# Shaping a minibinder against the regulator GltR

The target is the HTH-type transcriptional regulator GltR from Sporomusaceae: MELRQLQIFYAAAQTLNFTKAGLKLGYAQSNITGQIRQLEDELQVKLFERMGRGIQLTHDGQKFLENVKHILDLCTKAKGEFLPQVVRGVLNIGAAETVCVYRLPQILTEYRKLYPQVEIRVQTESCEHFFELIKASTIDVALVLTDSVKAPEMTVRTLHDEQLTAVASPFHPLARQKKITPQALAGHCLITTLPGCGYRPLILAMFKEQAVKPGAVMELSSIGAIRQCTICGLGIAFLPKIAVTDDIDRNNLLELDWCGPAFKVRTQLIYHREKWLTPAMRAFIELAGANPYSPDSRDAV

The starting design is a minibinder of 73 residues: MEEKLIKLFKEVAKELFGDLEFEVEAIAFREDKAILYAKDKDGNEIAFIYQYDDGLVFVHYKNRKYEKEVPKQ

In silico complex, binder last:
């Protein structure tokens, strides 16, 4: 098994077209096909199958792709140690939506000034998916918002303690009340995130532990939608303070006088504990761990 | 204090809505703002919010929000 064959396989898997893979690599289609067949013969499996006018990965092809990506990435990282120290390449970031909207932009503004040759790619996913994406090297680092990360394969760094606050419109009946206990939430509509959100389980656990039943649960996929429905008076929400500061300042929302449990959540940076860090990843991890509003964070020097 | 705030909110209501009559239902004091809850004679809810540091009054009425700059109290 040769690295050239793995590069050919990777290009073919990305293009799903042997002619396009050949054009990308500067090889004839017959060379691409021949190298793939040799690889399949060595592995004793089919990696591709015919699919109409094109090709698709088999189940075994998809399994092999995950390993090939790791191998080729490690080769690039090893070679990069001996090249000139211009930070470049692709940085794949996963971020929980709240972090992506309210924390990540400030970090990326500074990162782009310092490392303009890095292509930044960002995707939003549920927190539980990030562990699989990091293990598969589909993303390099993730930013999550939860109470804890239970993943022994990951390095976890806390970036911010986050305040989770209860909010409602000024006209919501609870907006007038003082010292609101969990029991006072009974019968009111809870507007919340979908399953997979890092802090949703804390909110729902409180309702269960206190034996309190909301009048309805409205689940929305977007923090923006949750904010707007809450502003319109459709219910109450528990949201990170950073997501609702402007709404509170403009008096579209009021913070409830909450006397229930404090929800201990944190913005956390995660990456694989044992994988080698590229210069782009190391630069991001160090920058995200510094105060993003301190341009002289050279205190590490 | 309450009388002064009620007077302020009546003046703001006059400037925004003219001769609007409303009945005060409650006053709430918070660390950063004061809130007056009222109803007009048709039963429509009104909320007046005085933001202490900004010298602004916000009014929520008939599904609209209004803002009015006022002398600081």
């Amino acid at each position: 098994m040769e690295l050239r064959q793995l590069q050919i396989f990777y290009a073919a898997a990305q293009t799903l077209n042997f002619t396009k893979a050949g054009l990308k690599l500067g090889y004839a289609q017959s060379n691409i096909t021949g190298q793939i067949r040799q690889l399949e013969d060595e592995l004793q499996v089919k990696l591709f199958e015919r699919m109409g006018r094109g090709i698709q990965l088999t189940h075994d092809g998809q399994k092999f792709l995950e390993n090939v990506k790791h191998i080729l990435d490690l080769c690039t990282k090893a070679k990069g140690e001996f090249l000139p120290q211009v930070v470049r390449g692709v940085l794949n970031i996963g971020a929980a939506e709240t972090v992506c909207v309210y924390r990540l932009p400030q970090i990326l503004t500074e990162y782009r000034k310092l490392y303009p040759q890095v292509e930044i790619r960002v995707q939003t996913e549920s927190c539980e998916h990030f562990f699989e994406l990091i293990k598969a090297s589909t993303i390099d680092v993730a930013l999550v918002l939860t109470d804890s990360v239970k993943a022994p394969e990951m390095t976890v760094r806390t970036l911010h303690d986050e305040q989770l606050t209860a909010v409602a419109s000024p006209f919501h009946p609870l907006a007038r009340q003082k010292k609101i206990t969990p029991q006072a939430l009974a019968g009111h509509c809870l507007i919340t995130t979908l399953p997979g959100c890092g802090y949703r389980p804390l909110i729902l656990a409180m309702f269960k532990e206190q034996a309190v039943k909301p009048g309805a649960v409205m689940e929305l996929s977007s923090i923006g939608a949750i904010r707007q429905c809450t502003i319109c008076g459709l219910g109450i929400a528990f949201l990170p303070k950073i997501a609702v500061t402007d709404d509170i300042d403009r008096n579209n929302l009021l913070e409830l006088d909450w006397c229930g449990p404090a929800f201990k959540v944190r913005t956390q940076l995660i990456y694989h504990r044992e994988k080698w860090l590229t210069p782009a990843m190391r630069a991001f991890i160090e920058l995200a761990g510094a105060n993003p509003y301190s341009p002289d964070s050279r205190d590490a020097v | 204090m309450e009388e002064k705030l009620i007077k302020l909110f009546k003046e703001v209501a006059k400037e925004l809505f003219g001769d609007l009559e409303f009945e005060v239902e409650a006053i709430a004091f918070r660390e950063d703002k004061a809130i007056l809850y009222a109803k007009d004679k048709d039963g429509n809810e009104i909320a007046f919010i005085y933001q202490y540091d900004d010298g602004l009054v916000f009014v929520h009425y008939k599904n609209r929000k209004y803002e009015k700059e006022v002398p600081k109290q």

The site spans two stretches of the target. One runs from the nonpolar loop residues Pro170 and Phe171, through Ala175 and Arg176 in a helix, to Gln177 and Lys178. The other runs from Ile248, Asp249 and Arg250 in a helix into a loop carrying Asn251, Asn252, Leu254 and Glu255. The binder faces them with its strands and a connecting loop.

Every structure and binding outcome here is computed, and none has been measured. Each mutant carries one or two swaps in the binder and is compared with the best design so far.

## The binder's loop at position 30

The first mutant changes arginine 30 to phenylalanine. The arginine hydrogen-bonds to the backbone of the target's Ala175 and Glu255 and rests against its Leu254.

Predicted binding is sharply reduced, and the mutant cannot be placed reliably on the target. Arginine's long side chain ends in a group that can donate hydrogen bonds to backbone carbonyls. A phenyl ring has no such donors, which probably costs the binder a link between the two stretches of the site. Arg30 stays.

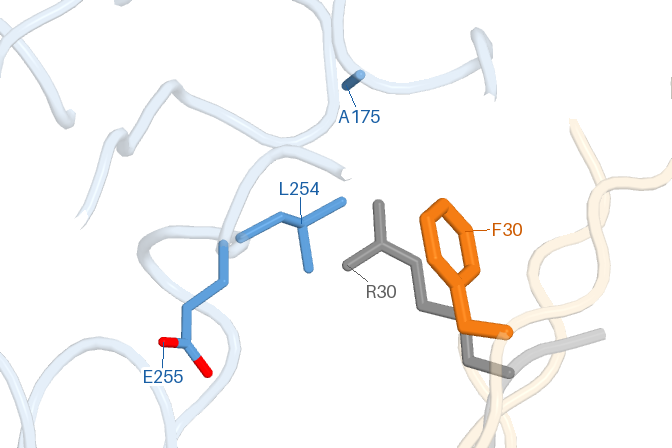
Arginine 30 to phenylalanine beside the target's Ala175, Leu254 and Glu255, with the old side chain gray, the new one orange and target residues blue, as in all the close-ups. Dashes in these pictures mark polar contacts in a single prediction; the text counts only contacts that most of the models share.

## The strands facing Pro170 and Leu254

On the binder's third strand, isoleucine 49 lies against the target's Pro170 and Asn251. The next swap is isoleucine 49 to histidine.

The modelled interaction gets much weaker, with no dependable bound arrangement. A flat, polar ring is likely a poor substitute for a branched hydrocarbon next to proline's nonpolar ring, so the isoleucine is kept.

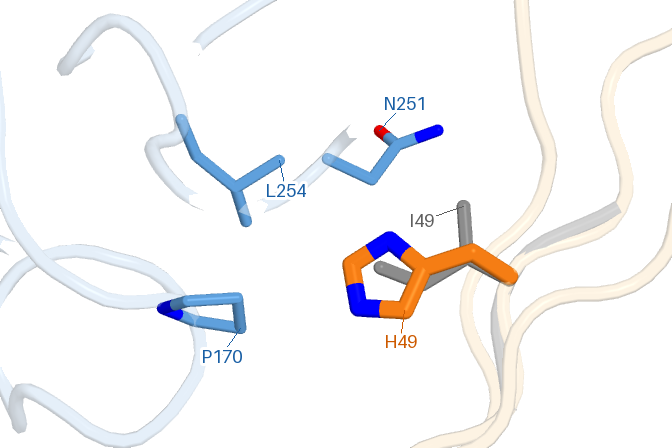
Isoleucine 49 to histidine, with the mutant laid onto the earlier design's pose near the target's Pro170, Asn251 and Leu254.

Along the same strand comes alanine 47 to glutamate. The alanine's methyl group touches the target's Phe171.

This swap is predicted to weaken binding greatly, and the docking becomes uncertain. Glutamate is longer and charged, and it may be unable to fit here without burying its carboxylate against nonpolar surface. The swap is dropped.

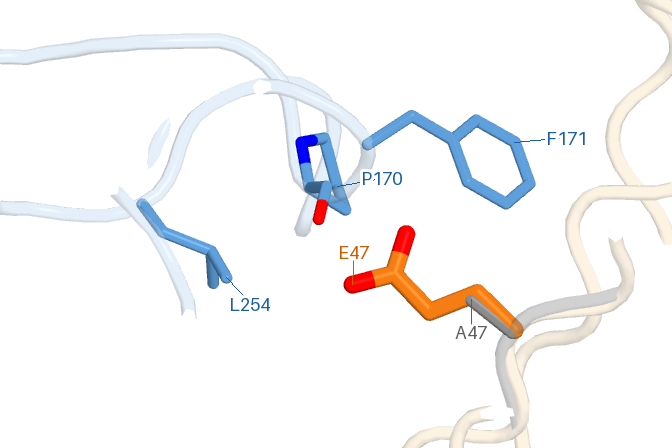
Alanine 47 to glutamate, overlaid on the earlier design's pose with the target's Pro170, Phe171 and Leu254.

On the second strand, the next mutant takes tyrosine 37 to tryptophan. The tyrosine hydrogen-bonds to the backbone of the target's Pro170 and leans on its Arg176.

Predicted binding is improved, making this the best design so far. Trp37 keeps both interactions and also reaches the target's Ala175, although the binder's Ala47 loses its close contact with Phe171. Tryptophan's ring NH can donate a hydrogen bond as tyrosine's hydroxyl does, and its broader ring probably covers this patch more fully.

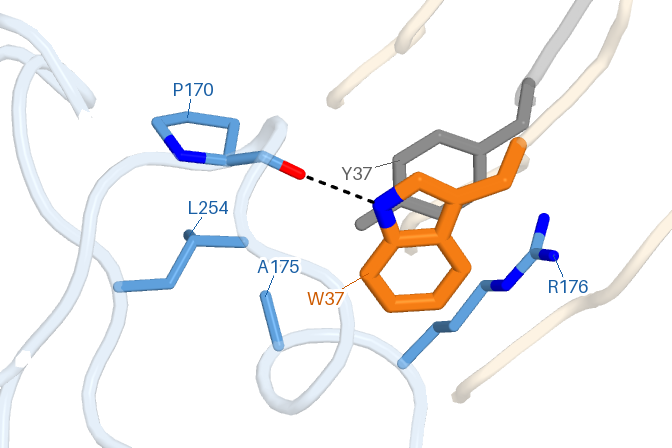
Tyrosine 37 to tryptophan among the target's Pro170, Ala175, Arg176 and Leu254.

Two swaps on that strand come together: lysine 33 to aspartate and isoleucine 35 to leucine. The lysine hydrogen-bonds to the target's Asn251 and to the backbone of its Ile248, while the isoleucine sits against its Leu254.

The pair is expected to reduce affinity severely, and no trustworthy complex emerges. Aspartate is short, negative and unable to donate to a backbone carbonyl, which makes it a plausible cause. But leucine also reshapes a nonpolar contact, and the two effects cannot be separated. Neither swap is kept.

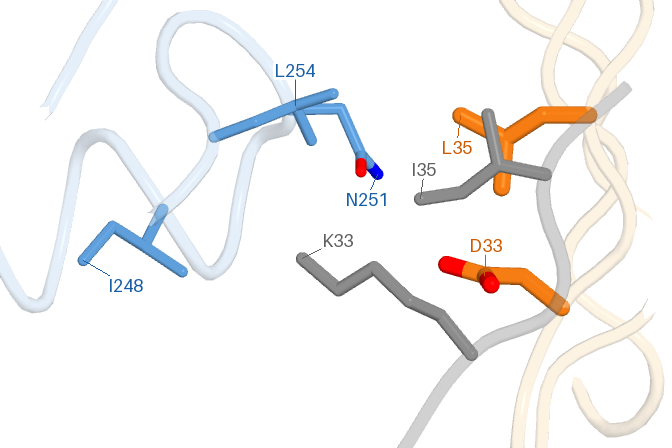
Lysine 33 to aspartate and isoleucine 35 to leucine, with the target's Ile248, Asn251 and Leu254.

## Around the target's Phe171

The binder's isoleucine 46 only grazes the target's Phe171. Here the swap is isoleucine 46 to asparagine.

Predicted binding is essentially unchanged. Asn46 makes no lasting contact with the target, and the isoleucine probably had little to lose. The best design so far keeps Ile46.

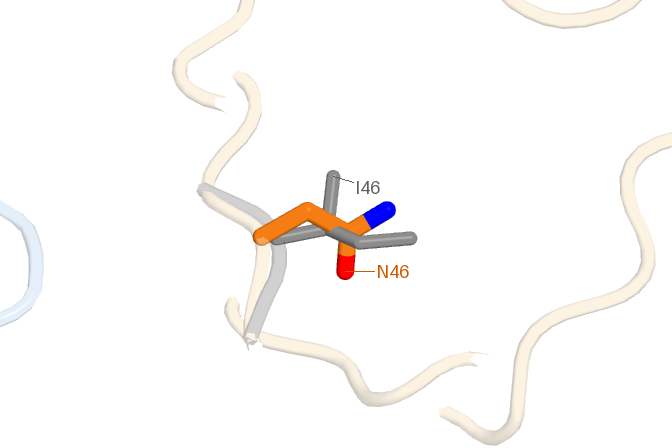
Isoleucine 46 to asparagine, with the old binder laid onto the new pose and no target residue close enough to draw.

Next door, the swap is alanine 47 to arginine. In the current design, the alanine just brushes the target's Pro170 and Phe171.

The modelled interaction becomes far weaker, without a convincing placement for the binder. Both a negative and a positive residue have now fared badly here, which suggests that length or charge of either sign is the problem. Ala47 remains.

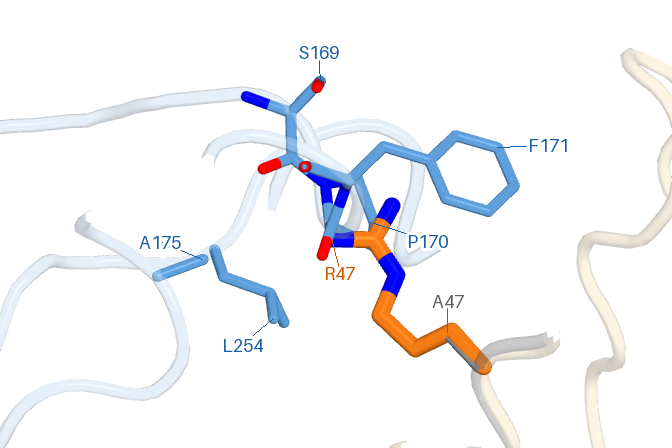
Alanine 47 to arginine, superimposed on the earlier design's pose beside the target's Ser169, Pro170, Phe171, Ala175 and Leu254.

On the fourth strand, a mutant changes histidine 60 to leucine. The histidine contacts the target's Pro170 and Phe171 and hydrogen-bonds to the backbone of its Asn251.

The swap is expected to enhance affinity, and it joins Trp37 in the best design so far. Leu60 still meets Pro170 and Phe171, and the binder's Ala47 regains contact with Phe171. The histidine's hydrogen bond disappears, as does the one between the binder's Gln51 and Asn251. A better nonpolar match to the proline and phenylalanine rings seems to outweigh those losses.

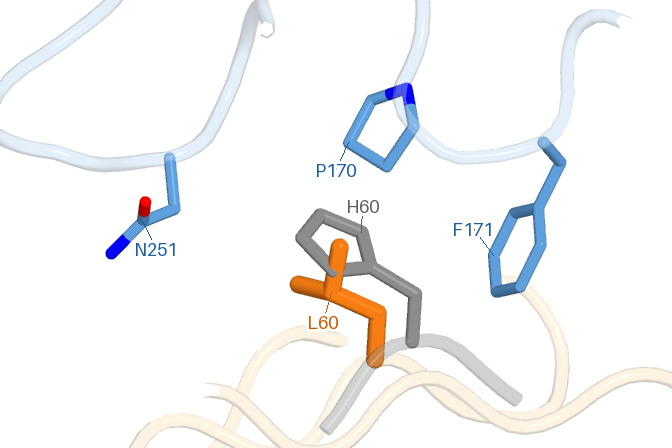
Histidine 60 to leucine next to the target's Pro170, Phe171 and Asn251.

The following mutant combines alanine 28 to glutamine with alanine 47 to valine. Ala28, on the first strand, has no consistent target contact, while Ala47 touches the target's Phe171.

Together they are predicted to strengthen binding, and both are carried forward. Gln28 hydrogen-bonds to the backbone of the target's Arg176 and lies along its Lys178. Val47 meets both Pro170 and Phe171, and the binder's Gln51 recovers its hydrogen bond to Asn251.

Glutamine has a reach that alanine lacks. Valine adds a little nonpolar bulk without the length or charge of glutamate and arginine. Either could explain the gain, since neither is tested alone.

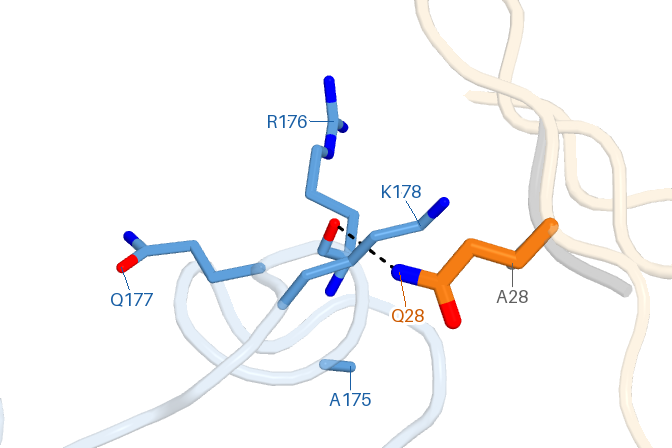
Alanine 28 to glutamine near the target's Ala175, Arg176, Gln177 and Lys178, with the old binder laid onto the new pose.

## The Arg176 side and the binder's outskirts

The binder's glutamate 25 forms a salt bridge with the target's Arg176. Changing glutamate 25 to glutamine preserves its size but removes its charge.

The modelled interaction holds about level, even though Gln25 makes only a glancing contact with Arg176. The salt bridge apparently adds little, as is common where water can compete for both charges. Glu25 is retained.

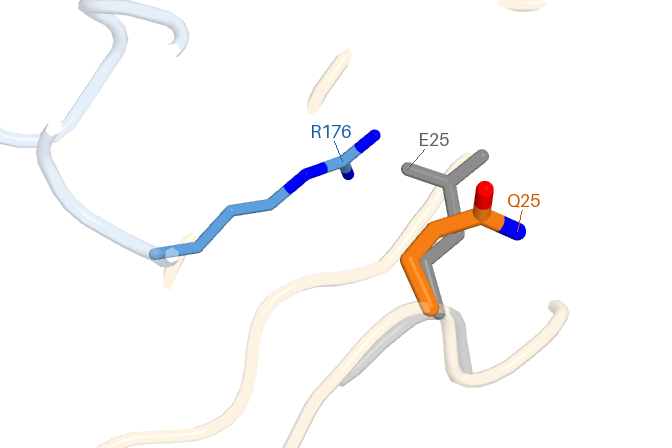
Glutamate 25 to glutamine opposite the target's Arg176.

In a binder loop, the next swap is aspartate 54 to threonine. The aspartate has no regular partner on the target.

Predicted binding hardly moves. Thr54 finds no partner either, so the lost charge probably goes unnoticed at the interface. The swap is not adopted.

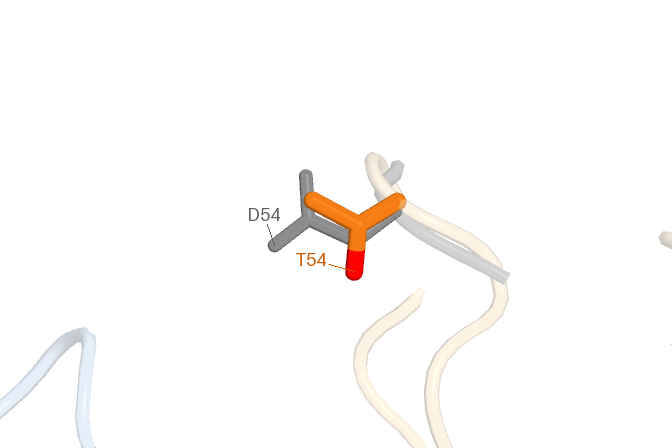
Aspartate 54 to threonine, with the old binder laid onto the new pose and no target residue within drawing range.

Another mutant pairs alanine 26 to valine with aspartate 54 to leucine. The alanine skims the target's Arg176, and the aspartate lies clear of the interface.

Expected affinity stays much the same. Val26 settles against Arg176 and the binder's Trp37 picks up the target's Leu254, while Leu54 makes no sustained contact. The added contacts do not explain the flat result, and neither swap goes forward.

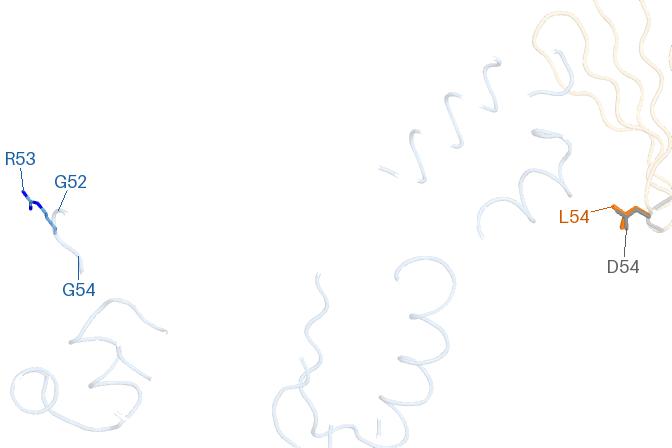
Aspartate 54 to leucine, shown with the target's Gly52, Arg53 and Gly54.

## Beside the target's Ala175

The next mutant returns tryptophan 37 to tyrosine. The tryptophan hydrogen-bonds to the backbone of the target's Pro170 and covers its Ala175 and Arg176.

Predicted binding is reduced by a wide margin. Tyr37 touches Arg176 but has neither the Ala175 contact nor the hydrogen bond. Tyrosine did make that bond in the starting design, so the intervening swaps may have favored a fit that depends more on the larger ring. Trp37 stays.

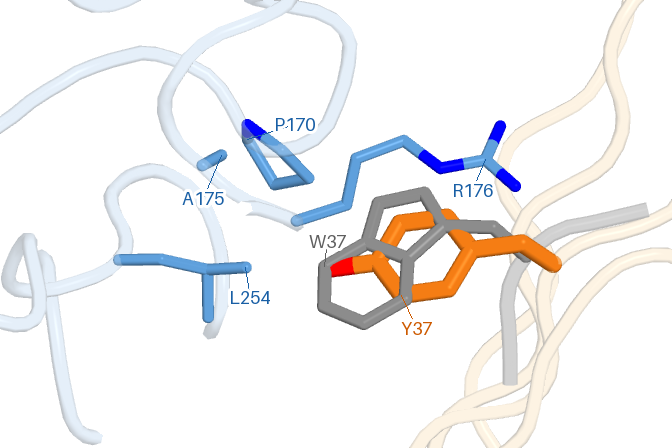
Tryptophan 37 to tyrosine with the target's Pro170, Ala175, Arg176 and Leu254.

Arginine 30 to tryptophan arrives together with glycine 55 to glutamine. The arginine hydrogen-bonds to the backbone of the target's Ala175 and Glu255, whereas the glycine has no stable target contact.

This combination is predicted to weaken binding markedly and is set aside. Trp30 lies against the target's Leu256 and Asp257 without making the arginine's hydrogen bonds, and Gln55 does not engage the target. The earlier phenylalanine result points to the loss of arginine as the likely cause, though replacing a flexible glycine could contribute.

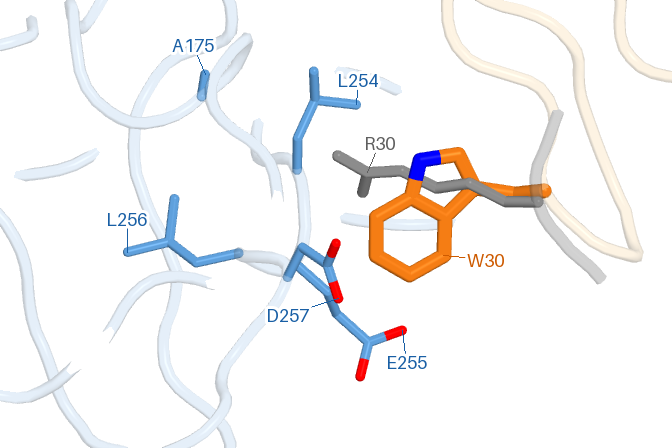
Arginine 30 to tryptophan beside the target's Ala175, Leu254, Glu255, Leu256 and Asp257.

## The binder's outer strands and helix

On the fifth strand, the swap is glutamate 67 to glutamine. The glutamate makes no persistent contact with the target.

There is no appreciable change in predicted binding. Gln67 also stays out of contact, and the binder's Phe58 slips away from the target's Asn251 at no evident cost. The charge at position 67 seems unimportant, and the glutamate remains.

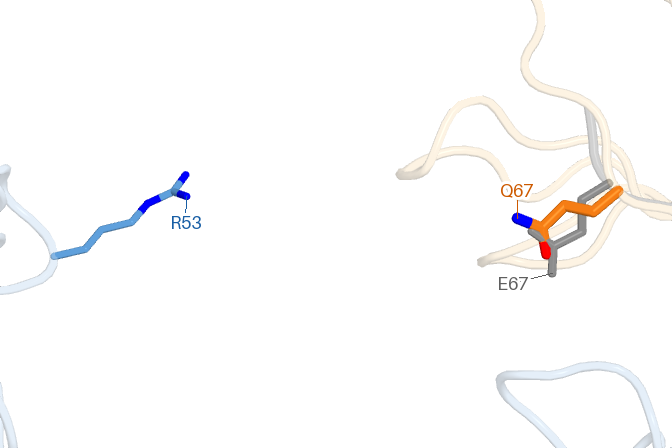
Glutamate 67 to glutamine, drawn with the target's Arg53.

On the fourth strand, one mutant carries glycine 55 to asparagine and leucine 56 to isoleucine. Neither original residue touches the target consistently.

The modelled interaction is about as strong as before, and the pair is not kept. The new side chains also stay off the target. Position 55 can apparently accept a polar side chain, which fits the reading that position 30 drove the loss in the Trp30 mutant.

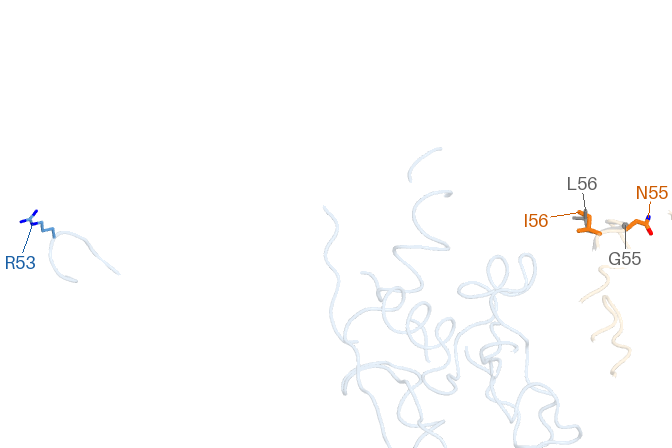
Glycine 55 to asparagine and leucine 56 to isoleucine, with the target's Arg53.

Lysine 10 to arginine, in the binder's helix, is combined with aspartate 54 to threonine. Both starting residues sit outside the interface.

Predicted binding is again effectively unchanged, so neither is adopted. Arg10 and Thr54 form no lasting target contacts, which probably explains their lack of effect.

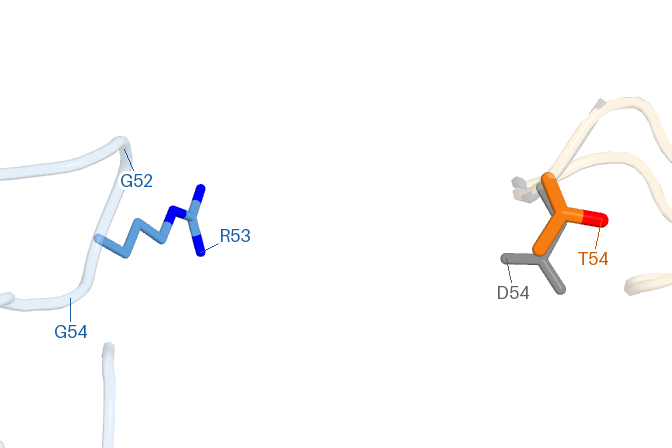
Aspartate 54 to threonine, shown with the target's Gly52, Arg53 and Gly54.

## What GltR wants from a binder

The best design overall carries Gln28, Trp37, Val47 and Leu60: MEEKLIKLFKEVAKELFGDLEFEVEAIQFREDKAILWAKDKDGNEIVFIYQYDDGLVFVLYKNRKYEKEVPKQ

Its predicted binding is far stronger than that of the starting design, and its interface is modelled with confidence.

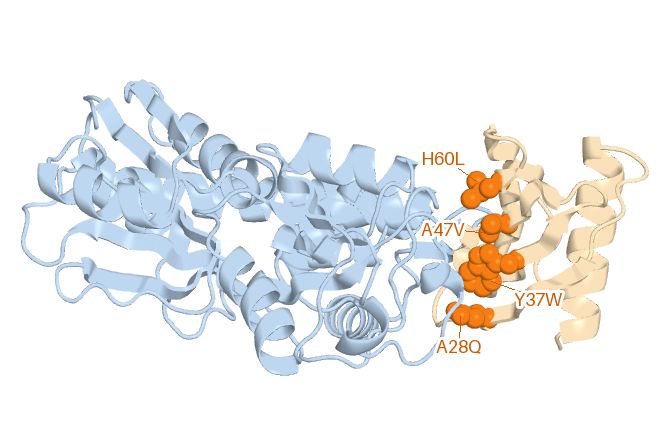
The whole final complex, with the target pale blue, the binder pale orange and the side chains that differ from the start as orange spheres.

The predictions favor compact, nonpolar side chains around the target's Pro170 and Phe171. Leucine suits binder position 60, valine at 47 is part of a favorable pair, and isoleucine is preferred at nearby 49. At 37 they favor tryptophan, which covers the target's Ala175 and Arg176 while donating a hydrogen bond to the Pro170 backbone.

Around that patch, the modelled interface uses long side chains that hydrogen-bond to the target's backbone. Arg30 has the clearest support, while Gln28 and Lys33 are tested only in pairs, as is the nonpolar Ile35 against the target's Leu254. The binder's Glu45, Gln51, Phe58 and Lys65 also make contacts but are never swapped.

The predictions argue against aromatic rings at binder position 30, a return to tyrosine at 37, long charged residues at 47, histidine at 49, and Asp33 combined with Leu35. They are largely indifferent to the salt bridge from Glu25 and to swaps made only outside the interface.